Reshaping a minibinder against a Vibrio DUF2384 protein

The surface covered by this binder spanned two helices and an exposed loop of a DUF2384 domain-containing protein from Vibrio. It combined methionines, tyrosines and the isoleucine at the end of the chain with a scattering of polar and charged groups. The binder was a helical miniprotein of 92 residues.

Target sequence: MDKTKQNATELLTQWGASAAQIESIFHLDSDDSLQTRVNLLFSISDCLHLLYRDENTRNRYMLAKNNGPYFEGRKPLEIIASGKMEDLTEVHARIRMMVCI

Starting binder sequence: SEVSEELIEEIVEIREKMLEKFEAGKSLAEDADELKEKLEKIKKNKKLKKKLQKELKKEVEKSKGKDEETKMLSEAISDFIEFELFEDEEDQ

Backbone model:
Amino acid sequence: MDKTKQNATELLTQWGASAAQIESIFHLDSDDSLQTRVNLLFSISDCLHLLYRDENTRNRYMLAKNNGPYFEGRKPLEIIASGKMEDLTEVHARIRMMVCI
Amino acid sequence: SEVSEELIEEIVEIREKMLEKFEAGKSLAEDADELKEKLEKIKKNKKLKKKLQKELKKEVEKSKGKDEETKMLSEAISDFIEFELFEDEEDQ
Repeated sequence: MDKTKQNATELLTQWGASAAQIESIFHLDSDDSLQTRVNLLFSISDCLHLLYRDENTRNRYMLAKNNGPYFEGRKPLEIIASGKMEDLTEVHARIRMMVCI
Repeated sequence: SEVSEELIEEIVEIREKMLEKFEAGKSLAEDADELKEKLEKIKKNKKLKKKLQKELKKEVEKSKGKDEETKMLSEAISDFIEFELFEDEEDQ
């Protein structure tokens, strides 16, 4: 699959992102990191495929409030929708660490 | 009851084994499978889930003095357990 903004938008829609959340994630007025953001989103998707075979579980993961020590009651999708590269990078790192489980 | 205390302690011990194996560069797969099996046993018991959440908080505190990767795995195991316990439920 080509790692494009259009395909990343479809991925976000599958996870249940709203149009406003997608716009926030791709807000580019202060950086030129579109491809980095796209790559991180697909890497998160790859990690979820390694963790869960069921598509509904993978999509639910991004929308489920998680009371663990990193997520602190937040949905992973809400965190990445802040639009901050730091948040997207950290969520990716945390999900990638779960692949070690 | 005996089930509540024994099961919670087993989960904490599996978590400790996973951290030790990670530091040693060993596979976590057997321990991860065992962890998932134990979590299925408490999944529908609200009291056990709350007790486990409290114990996991204590265990994460113990990892604060460790290197960054070990600390991240410790937190990731707890984030993983939280999702597994609530996979079949509505939002908390």

Every structure and outcome here was computed, and none was measured.

In the starting model, the binder's fourth helix made most of the contacts. Its Met72, Leu73 and Ala76 lay against the target's Met97, while Ile77 and Phe80 met the target's Ile101. Binder Glu75, Ser78, Asp79 and Glu82 followed the target loop from Asn66 to Phe71, and binder Phe83 sat beyond them. A script chose the swaps, and each mutant was compared with the reference, meaning the best design up to that point.

The predicted effect of D79F/F83W was much weaker binding, and the mutant had no reliable placement on the target. Binder Asp79 had nestled against target Gly68, Pro69, Tyr70, Phe71 and Met98, hydrogen bonding to the Tyr70 backbone and, through its own backbone, to Asn66. Binder Phe83 had rested among target Tyr52, Thr57, Tyr61 and Ala64. Phenylalanine cannot make aspartate's side-chain hydrogen bond, and both swaps added bulk in close quarters, so either could have been responsible.

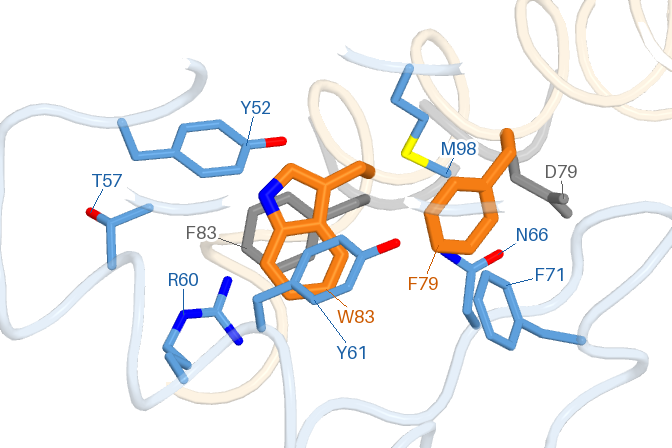
D79F/F83W laid onto the reference pose near target Tyr52, Tyr61, Asn66 and Phe71, with old side chains gray, new ones orange and target residues blue. The close-ups each come from a single predicted structure, whose polar contacts are dashed; some don't hold up in repeat predictions, and the text doesn't count them.

M72V/E75R rendered the binder far less potent in the prediction, again leaving its position uncertain. Binder Met72 had lain across target Ala93, Arg94 and Met97, and binder Glu75 had touched target Pro69 while forming a salt bridge with Arg94. An arginine at 75 would replace that attraction with repulsion. This was a plausible cause, though the shorter reach of valine may also have mattered.

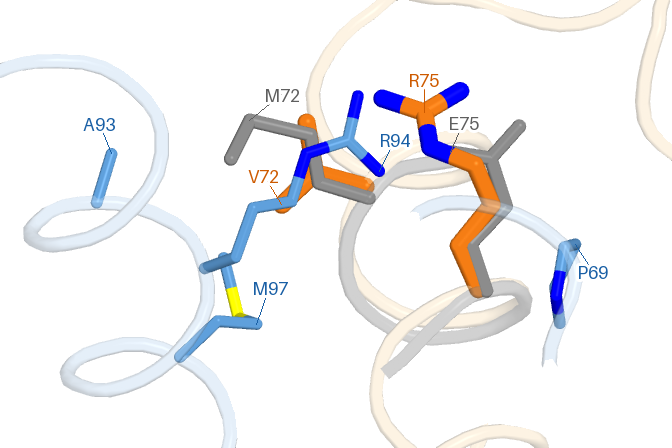
M72V/E75R laid onto the reference pose beside target Pro69, Ala93, Arg94 and Met97.

Following F83V/E87D, the modelled complex was much less stable, with no trustworthy arrangement of the two chains. Binder Glu87 had only grazed target Thr57 and Arg60, and aspartate preserved its charge. Suspicion therefore fell more on position 83, where a small, branched valine could hardly fill the space that a phenyl ring had occupied between the target's Tyr52 and Tyr61.

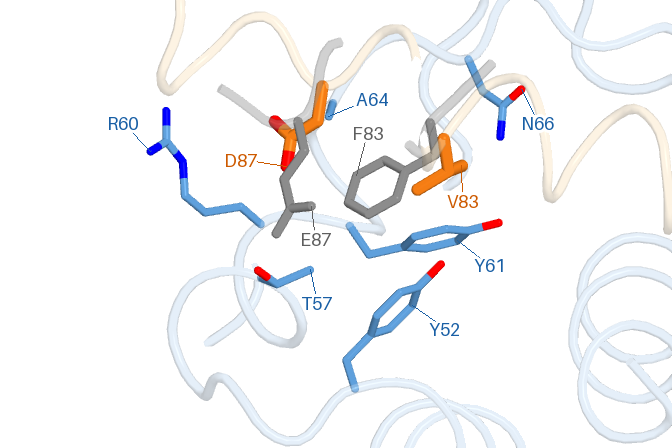
F83V/E87D near target Tyr52, Thr57, Arg60 and Tyr61.

Predicted binding with E75D/F86L held roughly level. Binder Asp75 kept both the contact with target Pro69 and the salt bridge to Arg94, suggesting that a shorter acid could do the same job. Binder Leu86 brushed target Arg60, Ala64 and Lys65, where phenylalanine had made no consistent contact. Elsewhere, binder Leu28, Asp79 and Phe80 slipped away from target Cys100, Pro69 and Ile101, respectively. The starting design remained the reference.

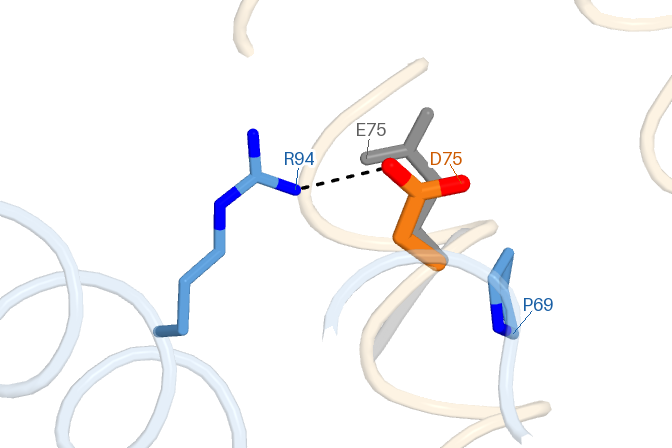
E75D beside target Pro69 and Arg94.

The expected effect of M72K/F83V was far weaker binding, and no dependable pose emerged. Lysine brought a positive charge to the spot where the binder's Met72 had met target Arg94, while valine again removed the ring from the target's tyrosine-lined patch. Both mutants containing F83V had now fared badly with different partners, which pointed toward the ring without isolating it.

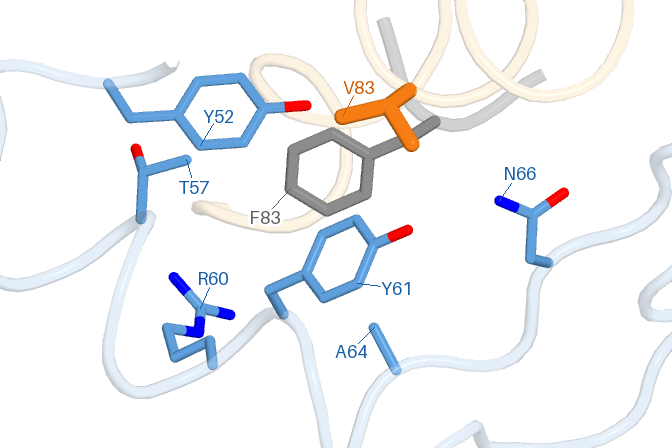
F83V among target Tyr52, Thr57, Tyr61 and Ala64.

I77W/E82S was predicted to make the binder much less potent. Binder Trp77 still touched target Ile101, as isoleucine had, and binder Phe80 even gained contact with target Met98. However, binder Glu82 had lain along target Asn67 and Gly68, and serine only skimmed that loop. Lost coverage of the loop or an awkward fit for the large tryptophan could have accounted for the drop.

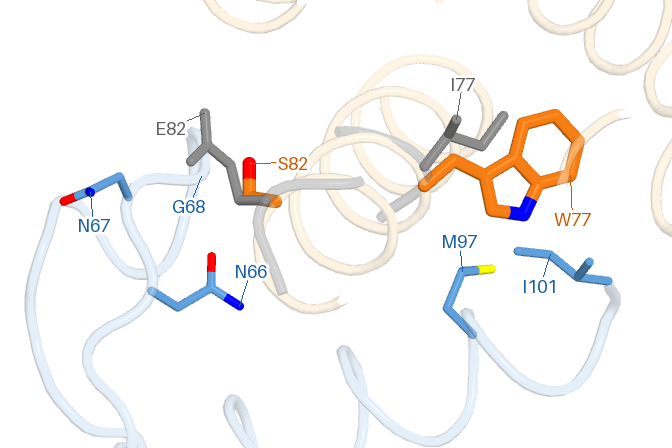
E82S and I77W with target Asn66, Asn67, Gly68, Met97 and Ile101.

Following I8V/D91N, the complex was predicted to be more stable. Binder position 8, in the first helix, lost a methyl group, and position 91, in the tail, lost a negative charge. Neither residue made lasting contact with the target before or after, so the contacts did not explain the gain. Both swaps were carried forward in the new reference.

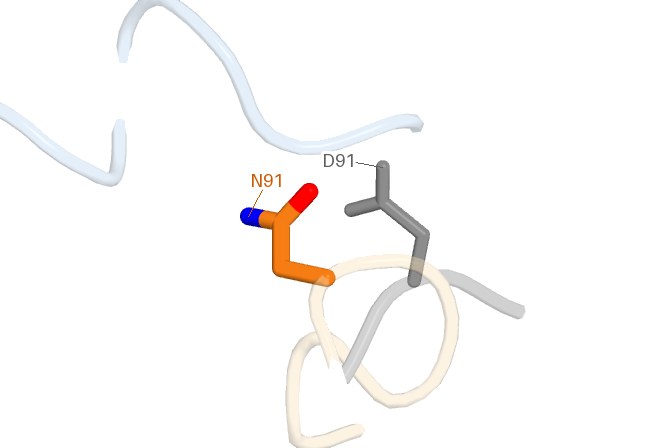
D91N with the old binder laid onto the new pose, and no target residue close enough to be drawn.

Computed binding with L73F/F80T worsened sharply, and the binder could not be placed with confidence. In the reference, binder Leu73 touched target Met97, and binder Phe80 lay against target Met98 and Ile101. Threonine is small, polar and less comfortable in a helix, making it a poor substitute against those greasy side chains. The added bulk at 73 could not be judged separately from this pair.

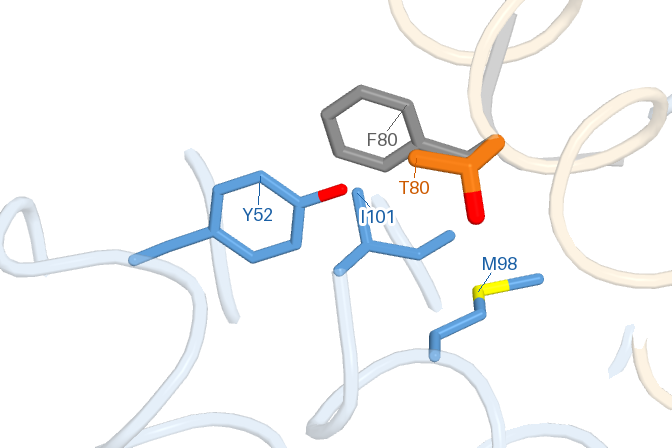
F80T laid onto the reference pose near target Tyr52, Met98 and Ile101.

The modelled effect of M18F/E82A was a large loss of binding strength. Binder Phe18, in the first helix, kept the contact that methionine had made with target Ile101. Binder Ala82, like serine before it, scarcely reached target Asn66, Asn67 and Gly68. A short side chain at 82 had thus accompanied another large drop, although a rigid ring at 18 might also have disturbed the binder's packing.

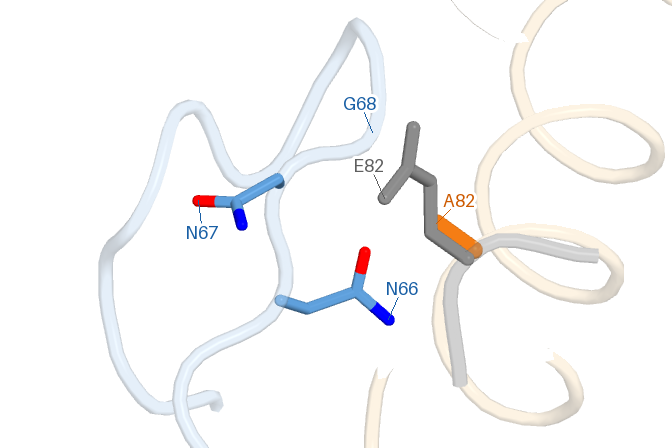
E82A beside target Asn66, Asn67 and Gly68.

E69L/M72R left the binder's predicted potency about the same. Binder position 69 only glanced off target Met97 with either side chain. Binder Arg72 gave up target Ala93, kept Arg94 and Met97, and formed a salt bridge with Glu90, but its charge also sat close to that of Arg94. Elsewhere, binder Phe22 reached target Met97 and Cys100, and binder Lys36 hydrogen bonded to the target's Leu51 backbone. Binder Met18 and Ala32 lost target Ile101, and binder Ala76 lost Met97. The gains and losses may have cancelled, and the reference stood.

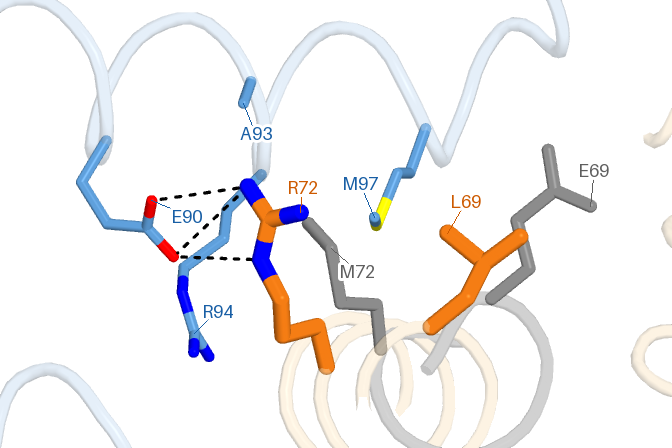
M72R and E69L near target Glu90, Ala93, Arg94 and Met97.

Following M72K/E82Y, the modelled complex was about equally stable, so neither swap was kept. Binder Lys72 made only light contact with target Glu90, Arg94 and Met97, while binder Tyr82 covered target Asn67 and Gly68 as glutamate had. Position 82 apparently did not need a negative charge. Lysine's acceptability here also strengthened the case against valine in the earlier M72K/F83V mutant.

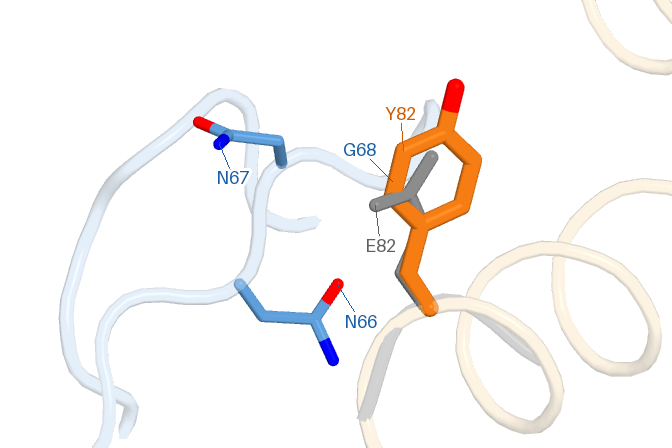
E82Y beside target Asn66, Asn67 and Gly68.

Binding with K71Q/M72K was expected to hold about steady. Binder position 71 stayed clear of the target. This time binder Lys72 formed a salt bridge with target Glu90 and lay against Arg94 and Met97, though not Ala93. Binder Lys36 reached target Tyr52 and the Leu51 backbone, and binder Ile77 reached Met98, but binder Met18, Ala32 and Ala76 lost the same contacts as in the Arg72 mutant. A bridge to Glu90 again came with no net benefit, and the reference was unchanged.

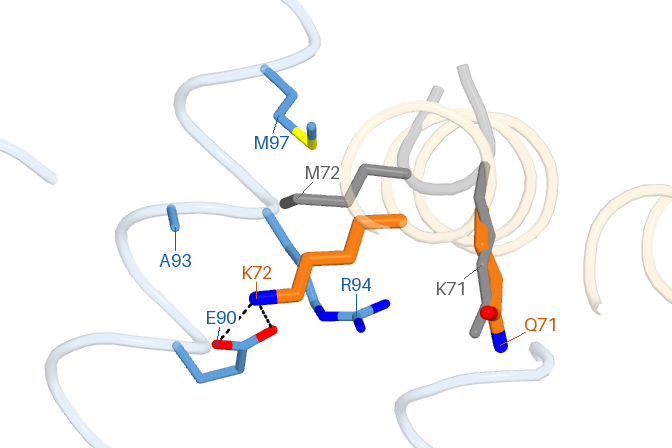
M72K and K71Q near target Glu90, Ala93, Arg94 and Met97.

The predicted effect of M72A/L73M was weaker binding. Binder Ala72 retained target Met97 but no longer reached Ala93 or Arg94, and binder Met73 simply took over leucine's contact with Met97. Binder Ala32 and Ile77 also came away from target Ile101. Alanine may have been too small to cover this part of the target helix, though the swap at 73 could have contributed.

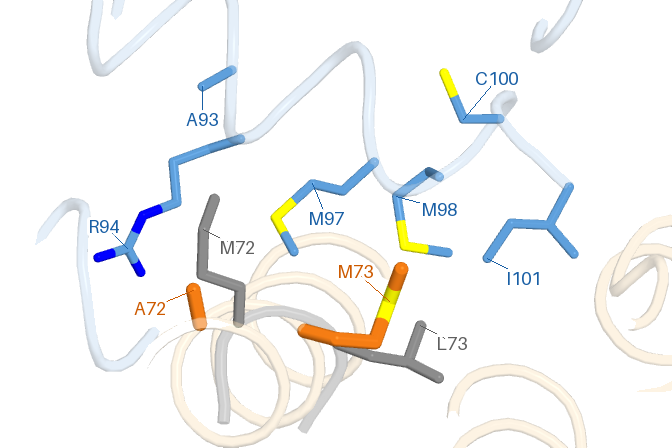
M72A/L73M with target Ala93, Arg94, Met97 and Ile101.

E75D/F80N rendered the binder far less potent by prediction, with no convincing bound structure. Aspartate at binder position 75 had earlier preserved the salt bridge to target Arg94 in a mutant that held level, so F80N was the likelier cause. It put a small polar amide where the binder's ring had covered the hydrophobic Met98 and Ile101 of the target.

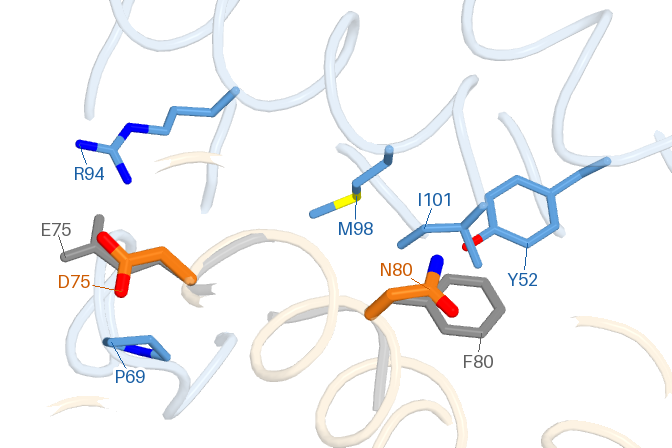
F80N and E75D laid onto the reference pose near target Tyr52, Pro69, Arg94, Met98 and Ile101.

Following L28I/E82I, the computed complex was about as stable as the reference, which stayed in place. Binder loop residue 28 just grazed target Cys100 as either leucine or isoleucine. Binder Ile82 kept glutamate's contacts with target Asn67 and Gly68. With acidic, aromatic and aliphatic side chains all accepted at 82, having enough bulk to reach the loop seemed to matter more than the particular chemistry.

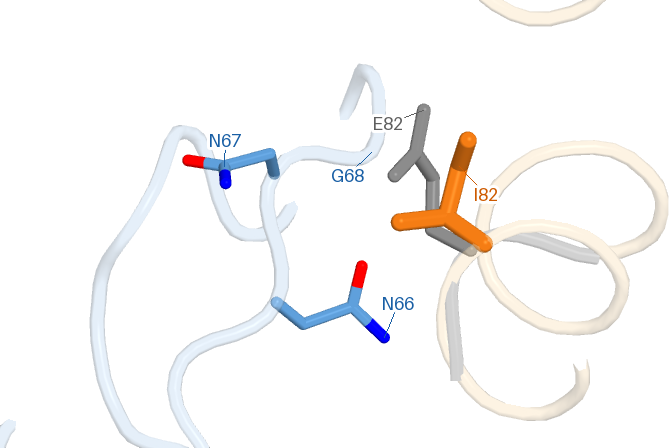
E82I beside target Asn66, Asn67 and Gly68.

Predicted binding with S27N/L73F improved. Binder loop residue 27 had no consistent target contact in either form. Where binder Leu73 had met only target Met97, Phe73 extended across Met97, Cys100 and Ile101, and binder Phe22 also settled against Met97. Broader coverage of this hydrophobic patch was the natural explanation, although a contribution from Asn27 could not be excluded. The result also suggested that threonine had been the trouble in L73F/F80T. Both swaps entered the new reference.

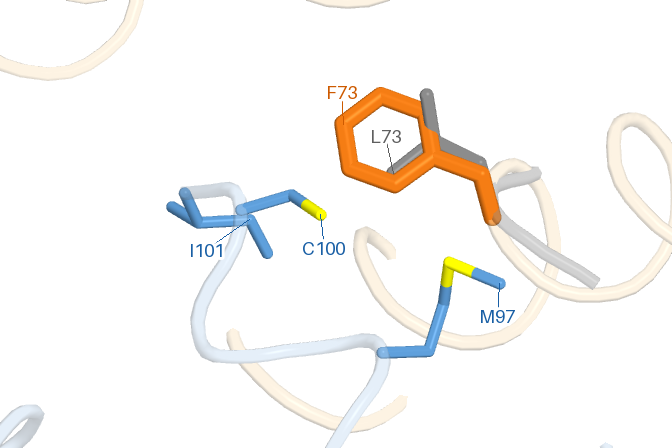
L73F beside target Met97, Cys100 and Ile101.

The expected effect of L28T/E68K was weaker binding. Binder Leu28 had brushed target Cys100 and Ile101, whereas threonine brushed only Cys100. The charge reversal at binder position 68 involved no lasting target contact. Binder Met18 lost target Ile101, and binder Phe80 lost a contact it had in this reference with target Tyr52. A more polar residue at 28 may have loosened the edge of the hydrophobic patch, but the two swaps could not be separated.

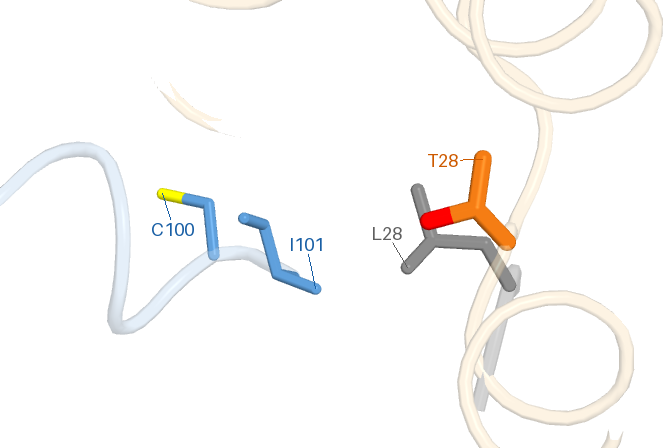
L28T near target Cys100 and Ile101.

E69K/M72I left the binder's modelled potency roughly unchanged, and was not carried forward. Binder Lys69 only skimmed target Met97, as glutamate had. Binder Ile72 lost target Ala93 but kept Arg94 and Met97, and binder Glu84 gained a hydrogen bond to target Tyr52. Since a branched side chain could work at 72, the charge reversal looked more like the culprit in the earlier M72V/E75R.

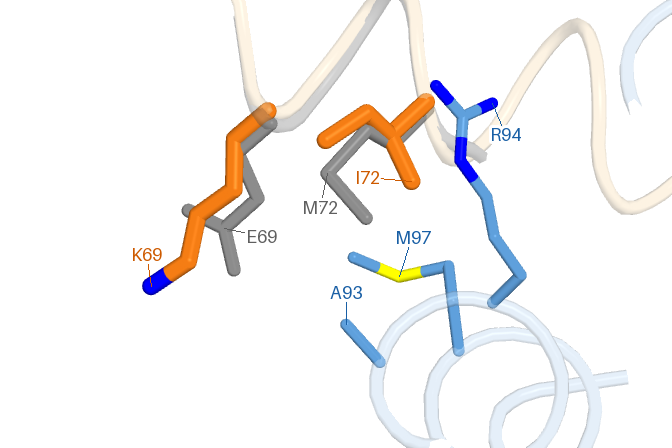
M72I and E69K near target Ala93, Arg94 and Met97.

Following F22M/F80S, the predicted complex was much less stable. Binder Met22 failed to keep phenylalanine's contact with target Met97, and binder Ser80 retained target Met98 but lost Tyr52 and Ile101. Binder Met72 and Phe73 also lost target Ala93 and Cys100, respectively. The swap at 22 may have added to the damage, but every small polar replacement for Phe80 had come with a large drop.

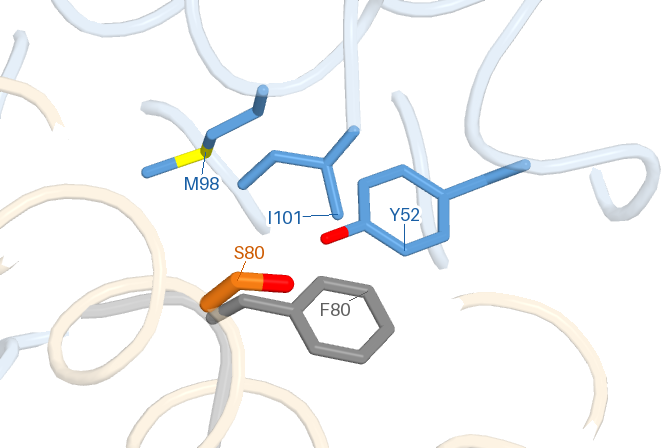
F80S near target Tyr52, Met98 and Ile101.

The best design overall carried I8V/S27N/L73F/D91N and was predicted to bind better than the starting one. Its interface was modelled with confidence and included a salt bridge between binder Glu87 and target Arg60. Of its swaps, only L73F directly touched the target.

Final binder sequence: SEVSEELVEEIVEIREKMLEKFEAGKNLAEDADELKEKLEKIKKNKKLKKKLQKELKKEVEKSKGKDEETKMFSEAISDFIEFELFEDEENQ

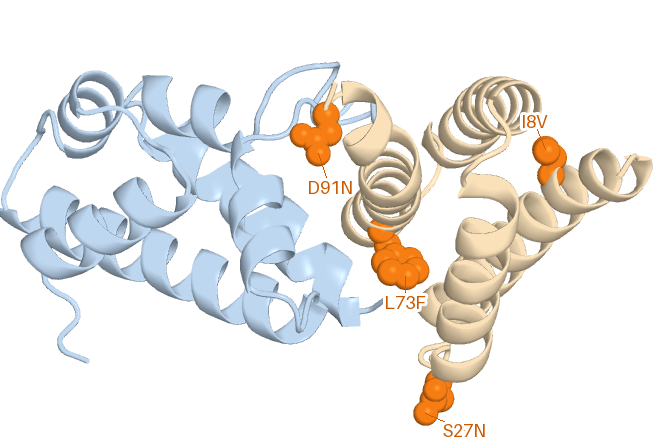
The final complex, with the target pale blue, the binder pale orange and side chains that differ from the start shown as orange spheres.

Because the swaps came in pairs, the lessons for single positions remained inferences. The predictions favored broad hydrophobic coverage of the target's Met97, Met98, Cys100 and Ile101, with phenylalanines at binder positions 73 and 80 and support from Met18, Phe22, Ala76 and Ile77. They also favored phenylalanine at 83, against target Tyr52, Thr57, Tyr61 and Ala64. Along the target loop, the preferred binder kept Asp79 with its hydrogen bonds, an acid at 75 to pair with target Arg94, and a side chain at 82 as substantial as glutamate, isoleucine or tyrosine. Position 72 accepted methionine, isoleucine, lysine or arginine.

The changes to avoid, on these predictions, were small polar residues at binder position 80, valine at 83, serine or alanine at 82, and a positive charge at 75. With less certainty, they also argued against enlarging 79 and 83 together, shrinking 72 to alanine, or putting threonine at 28.